Q: A helical methionine sits in the middle of this site on sulfite oxidase from a Chloroflexota bacterium. How does the starting nanobody meet it?

Target: MGIYVTKHHHDEAACPAGHPEMGPMLLQHLSDENAAKMGITVKGDAVVGGHDFYMILDAPSLEKVQEFMGPFIQAGSVEIMEADTCSQVVARGDCGPTAKIWTSGVPA

Starting binder: QVQLVESGGGLVRTGGSLRLSCAASGSTRSIALVKWYRQAPGLQREWIATIDSYGNKEYASSVEGRFTGSRENEETVYLYLNNLEPEDTAVYYCEVLFWFELRPYWGQGTQVTVSS

Modelled complex:
Amino acid sequence: MGIYVTKHHHDEAACPAGHPEMGPMLLQHLSDENAAKMGITVKGDAVVGGHDFYMILDAPSLEKVQEFMGPFIQAGSVEIMEADTCSQVVARGDCGPTAKIWTSGVPA
Amino acid sequence: QVQLVESGGGLVRTGGSLRLSCAASGSTRSIALVKWYRQAPGLQREWIATIDSYGNKEYASSVEGRFTGSRENEETVYLYLNNLEPEDTAVYYCEVLFWFELRPYWGQGTQVTVSS
């Protein structure tokens, strides 16, 4: 199990938020029930203006995060960063090296 | 380029069964939602089934209990047609919505003919 921070960006023309079927399907994808099938807990999610979507995940591996990000990888871009809690950083006394980042993308 | 192909139609006797398939190729995206429609000669296209990526399925009352949708993989969906009747004779179409594609795609259709 590890902590991952994800960022997804999509172009305005591809935005699913107003689509009567795509939006609800994305919410079902992100549901606790579906995430749990991949061993994932969604700790938090947020949409920032400019079509950026962030999550904080507990997950068993990068491969499972990539699987969970499947719909998002297919449009725009996805970044996945390995992360630690503040408690973990303080306990070891060090923020650590540059984060490992997995990146995917479809040109804008 | 995206290609969407229905297949599995044919001639079958009343009470028979067929398996229709809807297969996508050439897409960099996976299927989010599949709908099945049918159109008999001289009639409007009729919605008959919706299958999503998470096991949820919905059917028109005219086919519920006889037709079953299933998802084979990220590119292929099936529609099982059981206990077919002459009024099921139609061209069957799939409509596919891919993740983050805001417009659906349609196949060319597959003919189902049910004889007495």
């Amino acid at each position: 199990m590890g902590i991952y921070v994800t960022k997804h960006h999509h172009d305005e023309a591809a935005c699913p938020a107003g689509h009567p079927e795509m939006g609800p399907m994305l919410l079902q994808h992100l549901s606790d029930e579906n995430a749990a099938k991949m061993g994932i807990t969604v700790k938090g999610d947020a949409v920032v203006g400019g079509h950026d979507f962030y999550m904080i995940l507990d997950a068993p591996s990068l491969e499972k995060v990539q699987e969970f990000m499947g719909p998002f990888i297919q449009a725009g871009s996805v970044e996945i960063m390995e992360a630690d809690t503040c408690s973990q950083v303080v306990a070891r006394g060090d923020c650590g090296p540059t984060a490992k980042i997995w990146t995917s993308g479809v040109p804008a | 380029q995206v290609q969407l192909v229905e297949s599995g139609g044919g001639l079958v006797r009343t009470g028979g069964s067929l398996r229709l398939s809807c297969a996508a190729s050439g897409s960099t995206r996976s299927i989010a939602l599949v709908k099945w429609y049918r159109q008999a000669p001289g009639l409007q296209r009729e919605w008959i089934a919706t299958i999503d990526s998470y096991g949820n399925k919905e059917y028109a009352s005219s086919v519920e209990g006889r037709f079953t949708g299933s998802r084979e993989n990220e590119e292929t969906v099936y529609l099982y047609l059981n206990n077919l009747e002459p009024e099921d004779t139609a061209v069957y179409y799939c409509e596919v919505l891919f993740w983050f594609e805001l417009r659906p795609y349609w196949g060319q259709g597959t003919q189902v003919t049910v004889s007495s």

A: That is target M25, counting sequentially along each chain rather than by an antibody scheme. Binder D52 and Y54 in CDR2 and W99 in CDR3 rest against it. All the structures and binding changes here are computed predictions, not measurements.

Q: Suppose the binder gets K57L, at a CDR2 position with no lasting target contact. What happens to binding?

A: Probably little change, by the prediction, so the starting design remains the current lead. Leucine does not engage the target either.

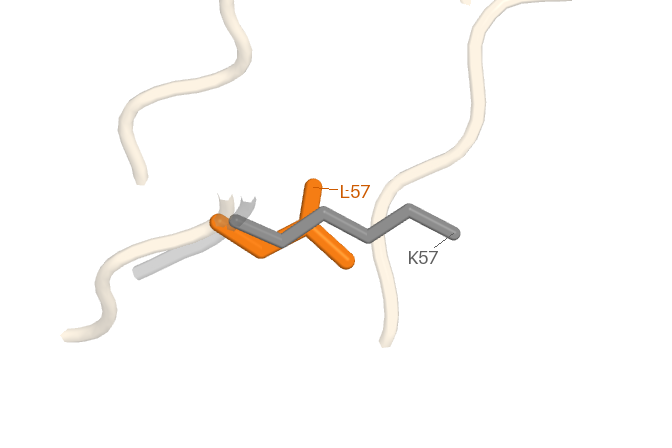
Binder K57L, old side chain gray and new orange, with no target residue (blue elsewhere) close enough to draw. Here and below, any dashes link polar atoms that lie close in one sampled model; the description keeps to bonds found in a majority of the models.

Q: Binder S30 in CDR1 hydrogen-bonds to target Q74 through backbone and side chain. Does S30Y retain, exceed or fall short of the current lead's binding?

A: It is predicted to retain it, and is not kept. The backbone bond survives, and packing on Q74 may offset the lost side-chain bond.

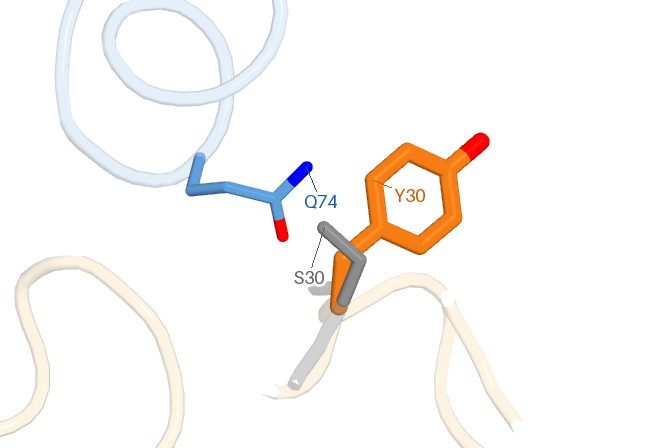
Binder S30Y with target Q74.

Q: Binder W99 lies against target M22, M25, L26 and P71. Does W99D undermine what the current lead does well?

A: Yes, predicted binding is far worse, so W99 stays. No reliable pose emerges, but a small, charged aspartate is presumably a poor substitute for a broad ring on this nonpolar patch.

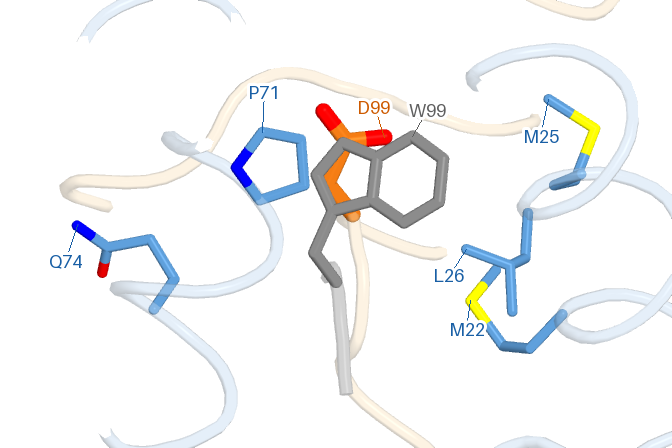
Binder W99D with target M22, M25, L26, P71 and Q74.

Q: Binder N56 in CDR2 hydrogen-bonds to target Q28. Does binding get worse or better with N56Y?

A: Neither is expected, so the current lead stands. Tyrosine makes no steady contact, suggesting that the lost bond contributes little.

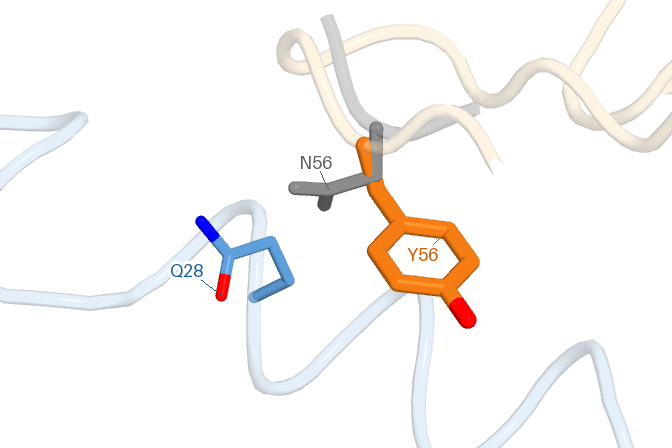
Binder N56Y with target Q28.

Q: Binder K35 in CDR1 forms a salt bridge with target E21. In CDR3, L97 contacts target H19 and M22, and E101 grazes M22. What if K35V, L97S and E101L come together?

A: Predicted binding weakens greatly, and all three are dropped. The pose is uncertain. Losing the charge pair or the leucine's packing could be responsible, but this step cannot separate the edits.

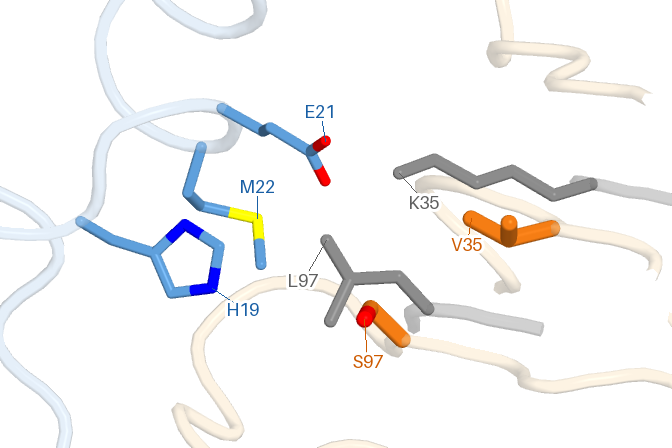
Binder L97S and K35V with target H19, E21 and M22.

Q: Binder Y54 touches target M25, Q28, H29 and N34, and hydrogen-bonds to H29. Does Y54Q match, exceed or trail the current lead?

A: It matches it in the prediction, and Y54 stays. Glutamine hydrogen-bonds to target Q28's backbone and side chain, and lies against Q28 and N34. Binder L33 gains contact with target M25 while D52 loses it, and binder L102 loses target A14. The gains plausibly balance the losses.

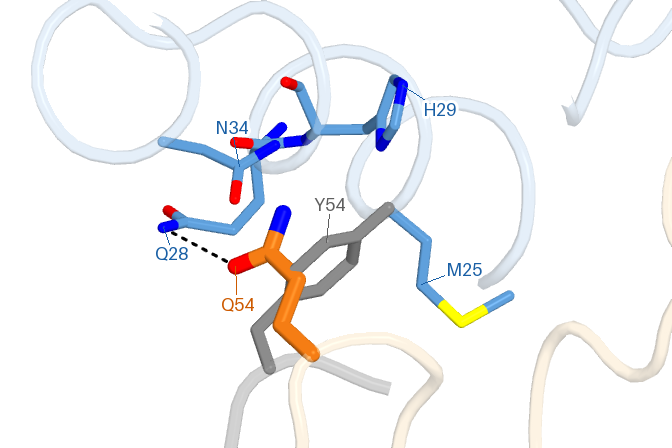
Binder Y54Q with target M25, Q28, H29 and N34.

Q: Binder V34 in CDR1 has no persistent target contact. Does V34A undermine the current lead?

A: No, it is predicted to build on it, and becomes the current lead. Alanine has no steady contact either, so the contacts do not explain the gain.

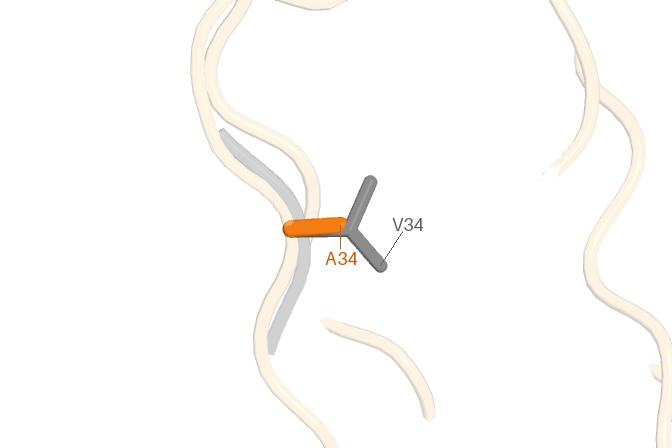
Binder V34A, with no target residue close enough to draw.

Q: Binder R29 in CDR1 hydrogen-bonds to the backbone of target Q74. Is binding worse or better with R29H?

A: Most likely neither, as modelled, so R29 remains. Histidine keeps that bond and adds packing on Q74, apparently filling the same role.

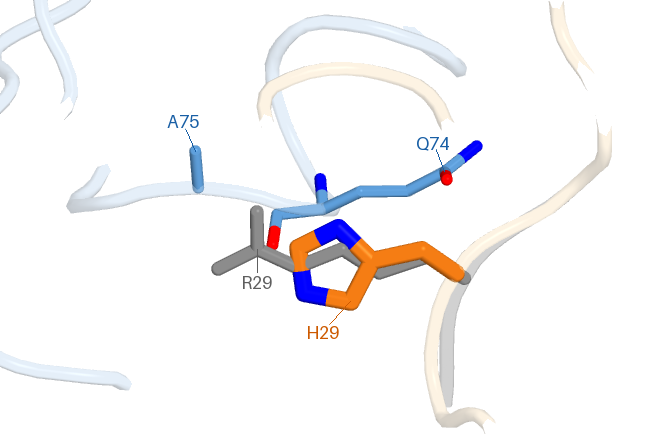
Binder R29H with target Q74 and A75.

Q: Binder F100 in CDR3 now nestles among target H8, H10, P16, L26, P71, F72 and A75. Suppose F100L is introduced. What follows?

A: Binding is predicted to weaken, so F100 stays. There is no dependable pose, but leucine probably cannot fill this pocket as the larger, flat ring does.

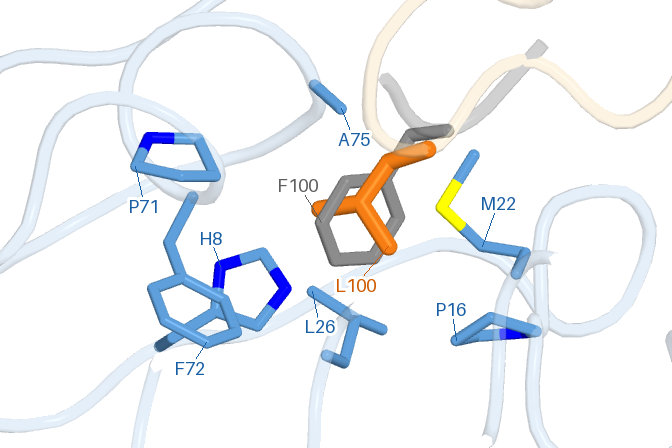
Binder F100L with target H8, P16, M22, L26, P71, F72 and A75.

Q: Binder S30 still has both bonds to target Q74. Does S30D retain, exceed or fall short of the current lead's binding?

A: It retains it in the prediction and is set aside. Aspartate preserves both bonds and adds packing on Q74, with no apparent benefit.

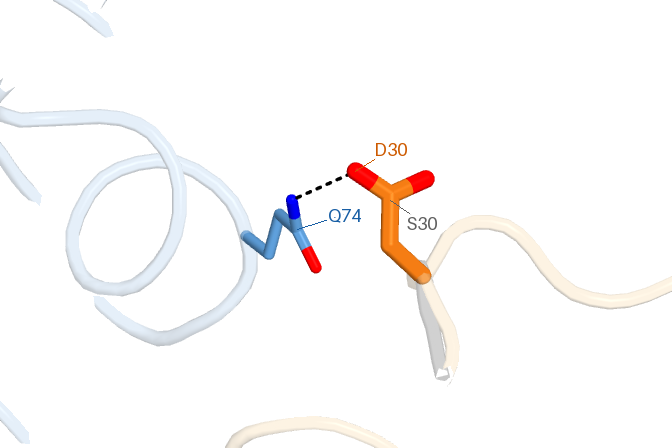
Binder S30D with target Q74.

Q: Binder E101 only brushes target M22. Does E101Q undermine anything?

A: No, predicted binding keeps pace, and the current lead stands. Glutamine touches M22 just as lightly, so the charge seems unimportant.

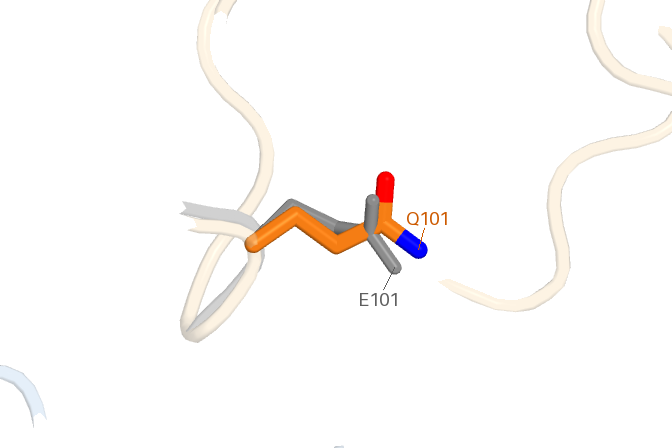
Binder E101Q, with no target residue close enough to draw.

Q: Binder R29 and S30 bond to target Q74, and L97 meets target H19 and M22. Do R29K, S30A and L97G together make binding worse or better?

A: Much worse, by the prediction, and none is kept. No trustworthy pose results. L97G is a reasonable suspect, since it removes a packing side chain and the other positions tolerate some single edits, but it is not isolated.

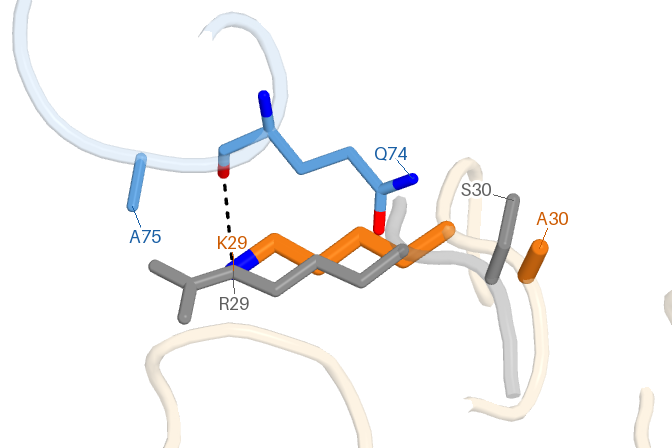
Binder R29K and S30A with target Q74 and A75.

Q: Binder A32 in CDR1 scarcely reaches target M25. What happens if A32V is introduced?

A: Predicted binding improves, and A32V joins V34A in the current lead. Valine now presses against target M25, although binder F100 loses target H8. The two added methyl groups probably close a gap beside the methionine.

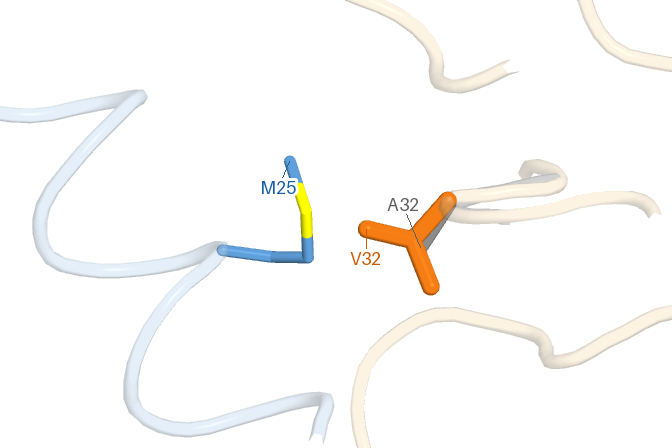
Binder A32V with target M25.

Q: Binder L33 in CDR1 leans on target E21. Does L33Y retain, exceed or fall short of the current lead's binding?

A: It is predicted to fall far short, and is dropped. Tyrosine still contacts E21 and even adds a hydrogen bond to it, so the contacts do not explain the loss. The ring may be too bulky here.

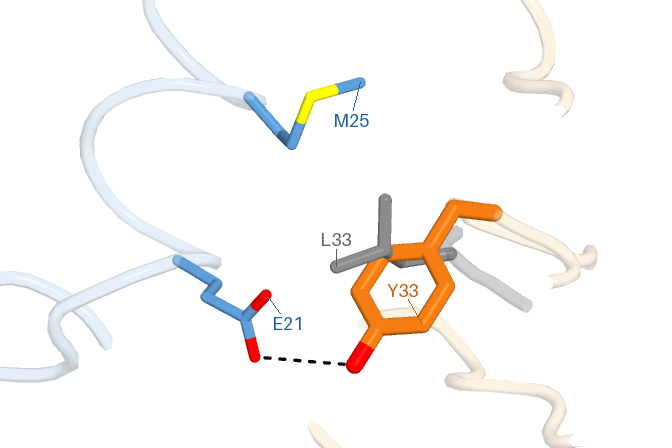
Binder L33Y with target E21 and M25.

Q: Does L33I, replacing that same leucine beside target E21, undermine the current lead?

A: No, it keeps pace in the prediction, though it is not adopted at this step. Isoleucine reaches both target E21 and M25, and being leucine's size probably helps it fit.

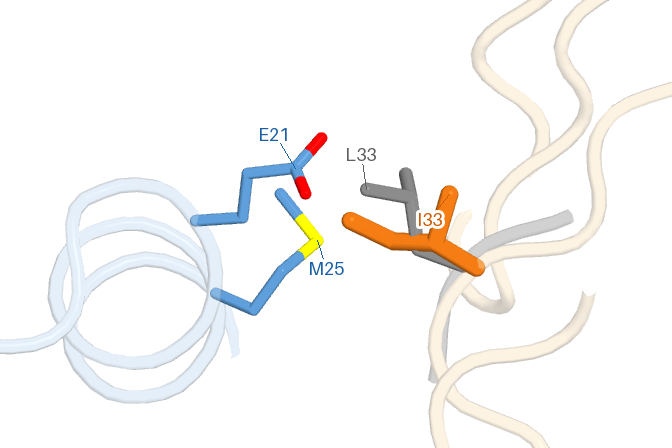
Binder L33I with target E21 and M25.

Q: Binder L33 contacts target E21, S53 in CDR2 has no steady partner, and N56 now just skims target Q28. Is binding worse or better with L33I, S53A and N56G together?

A: Better, as predicted, and all three enter the current lead. Binder I33 contacts target E21 and M25, while A53 and G56 make no lasting contact. Since L33I alone changes little, the CDR2 edits probably contribute, perhaps through loop shape, but no single edit can be credited.

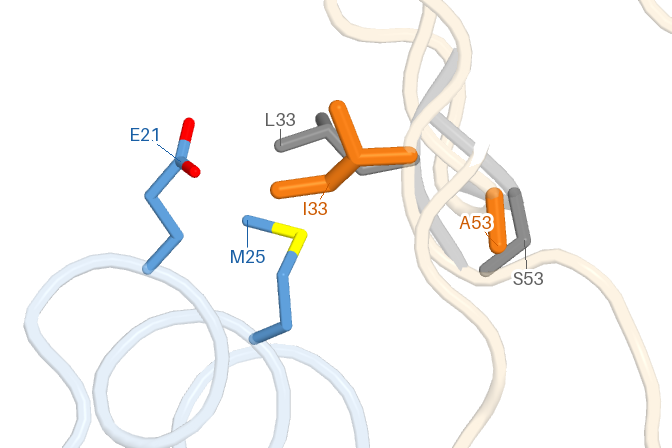
Binder L33I and S53A with target E21 and M25.

Q: Binder S30 bonds to target Q74, I33 meets target E21 and M25, and Y54 spans target M25, Q28, H29 and N34. Suppose S30N, I33L and Y54R are combined. What happens?

A: Predicted binding drops sharply, so the current lead stands. Binder N30 keeps the backbone bond to target Q74 but trades the other for packing, and L33 keeps both partners. Binder R54 holds target Q28, loses M25, H29 and N34, and forms a salt bridge with target E33 while sitting near target K37. Repulsion from that lysine may outweigh the bridge, though the edits are not separated.

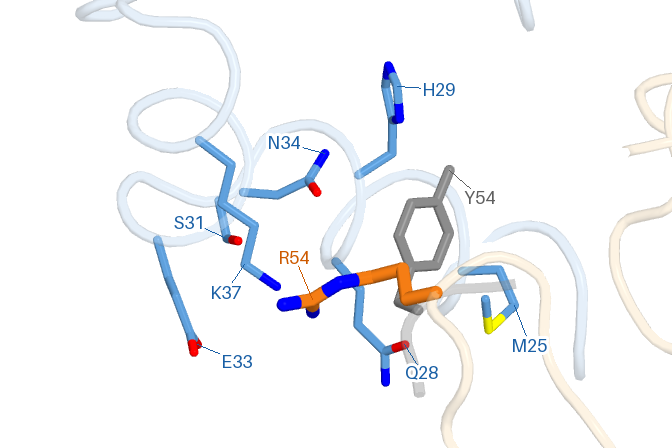
Binder Y54R with target M25, Q28, H29, S31, E33, N34 and K37.

Q: With binder S30 doubly bonded to target Q74, does S30T match, exceed or trail the current lead?

A: It is expected to match it, so S30 stays. Threonine keeps both bonds, probably because it shares serine's hydroxyl, and adds packing on Q74.

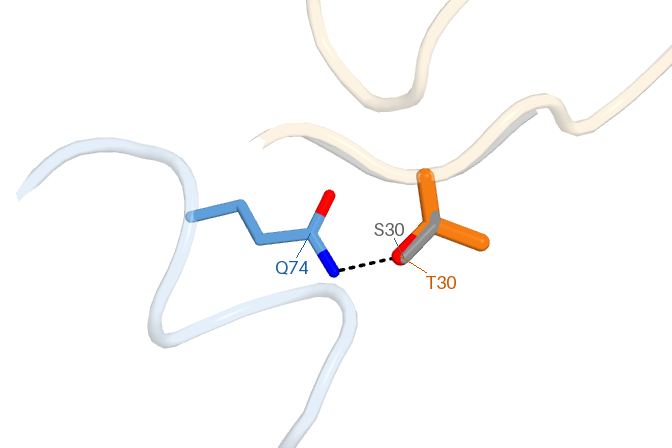
Binder S30T with target Q74.

Q: Which design comes out best overall?

A: The one carrying A32V, L33I, V34A, S53A and N56G. Its predicted binding is far better than the starting design's, with moderate confidence in the modelled interface.

Final binder: QVQLVESGGGLVRTGGSLRLSCAASGSTRSIVIAKWYRQAPGLQREWIATIDAYGGKEYASSVEGRFTGSRENEETVYLYLNNLEPEDTAVYYCEVLFWFELRPYWGQGTQVTVSS

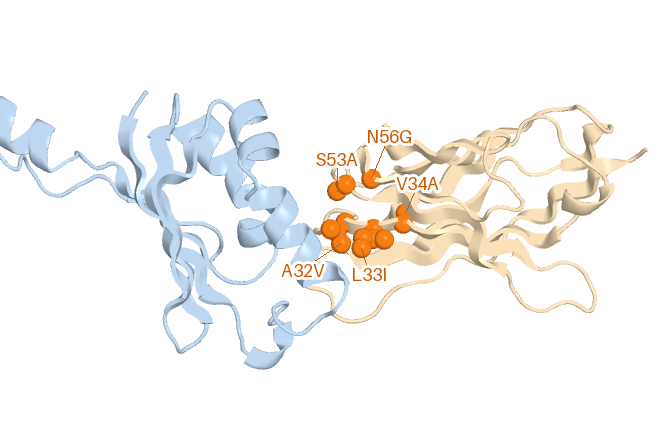
The whole final complex, target pale blue and binder pale orange, with side chains that differ from the start as orange spheres.

Q: What does this target want from a binder?

A: The predictions favor large aromatics in CDR3: W99 over target M22, M25, L26 and P71, and F100 among target H10, P16, P71, F72 and A75. Binder L97 and L102 flank them against target H19. Around target M25, they favor medium aliphatic side chains at binder positions 32 and 33, alongside D52 and Y54, where glutamine also serves. Binder K35 pairs with target E21, though its contribution is never isolated.

Small residues at binder positions 34, 53 and 56 are favored without steady contact, the latter two only as part of a combined step. Binder positions 29 and 30 accept the single edits tried, all of which keep a hydrogen bond to target Q74.

The predictions argue against aspartate at binder position 99, leucine at 100 and tyrosine at 33. Less certainly, because those edits come in groups, they also discourage shrinking L97, removing K35's charge or putting arginine at 54 near target K37.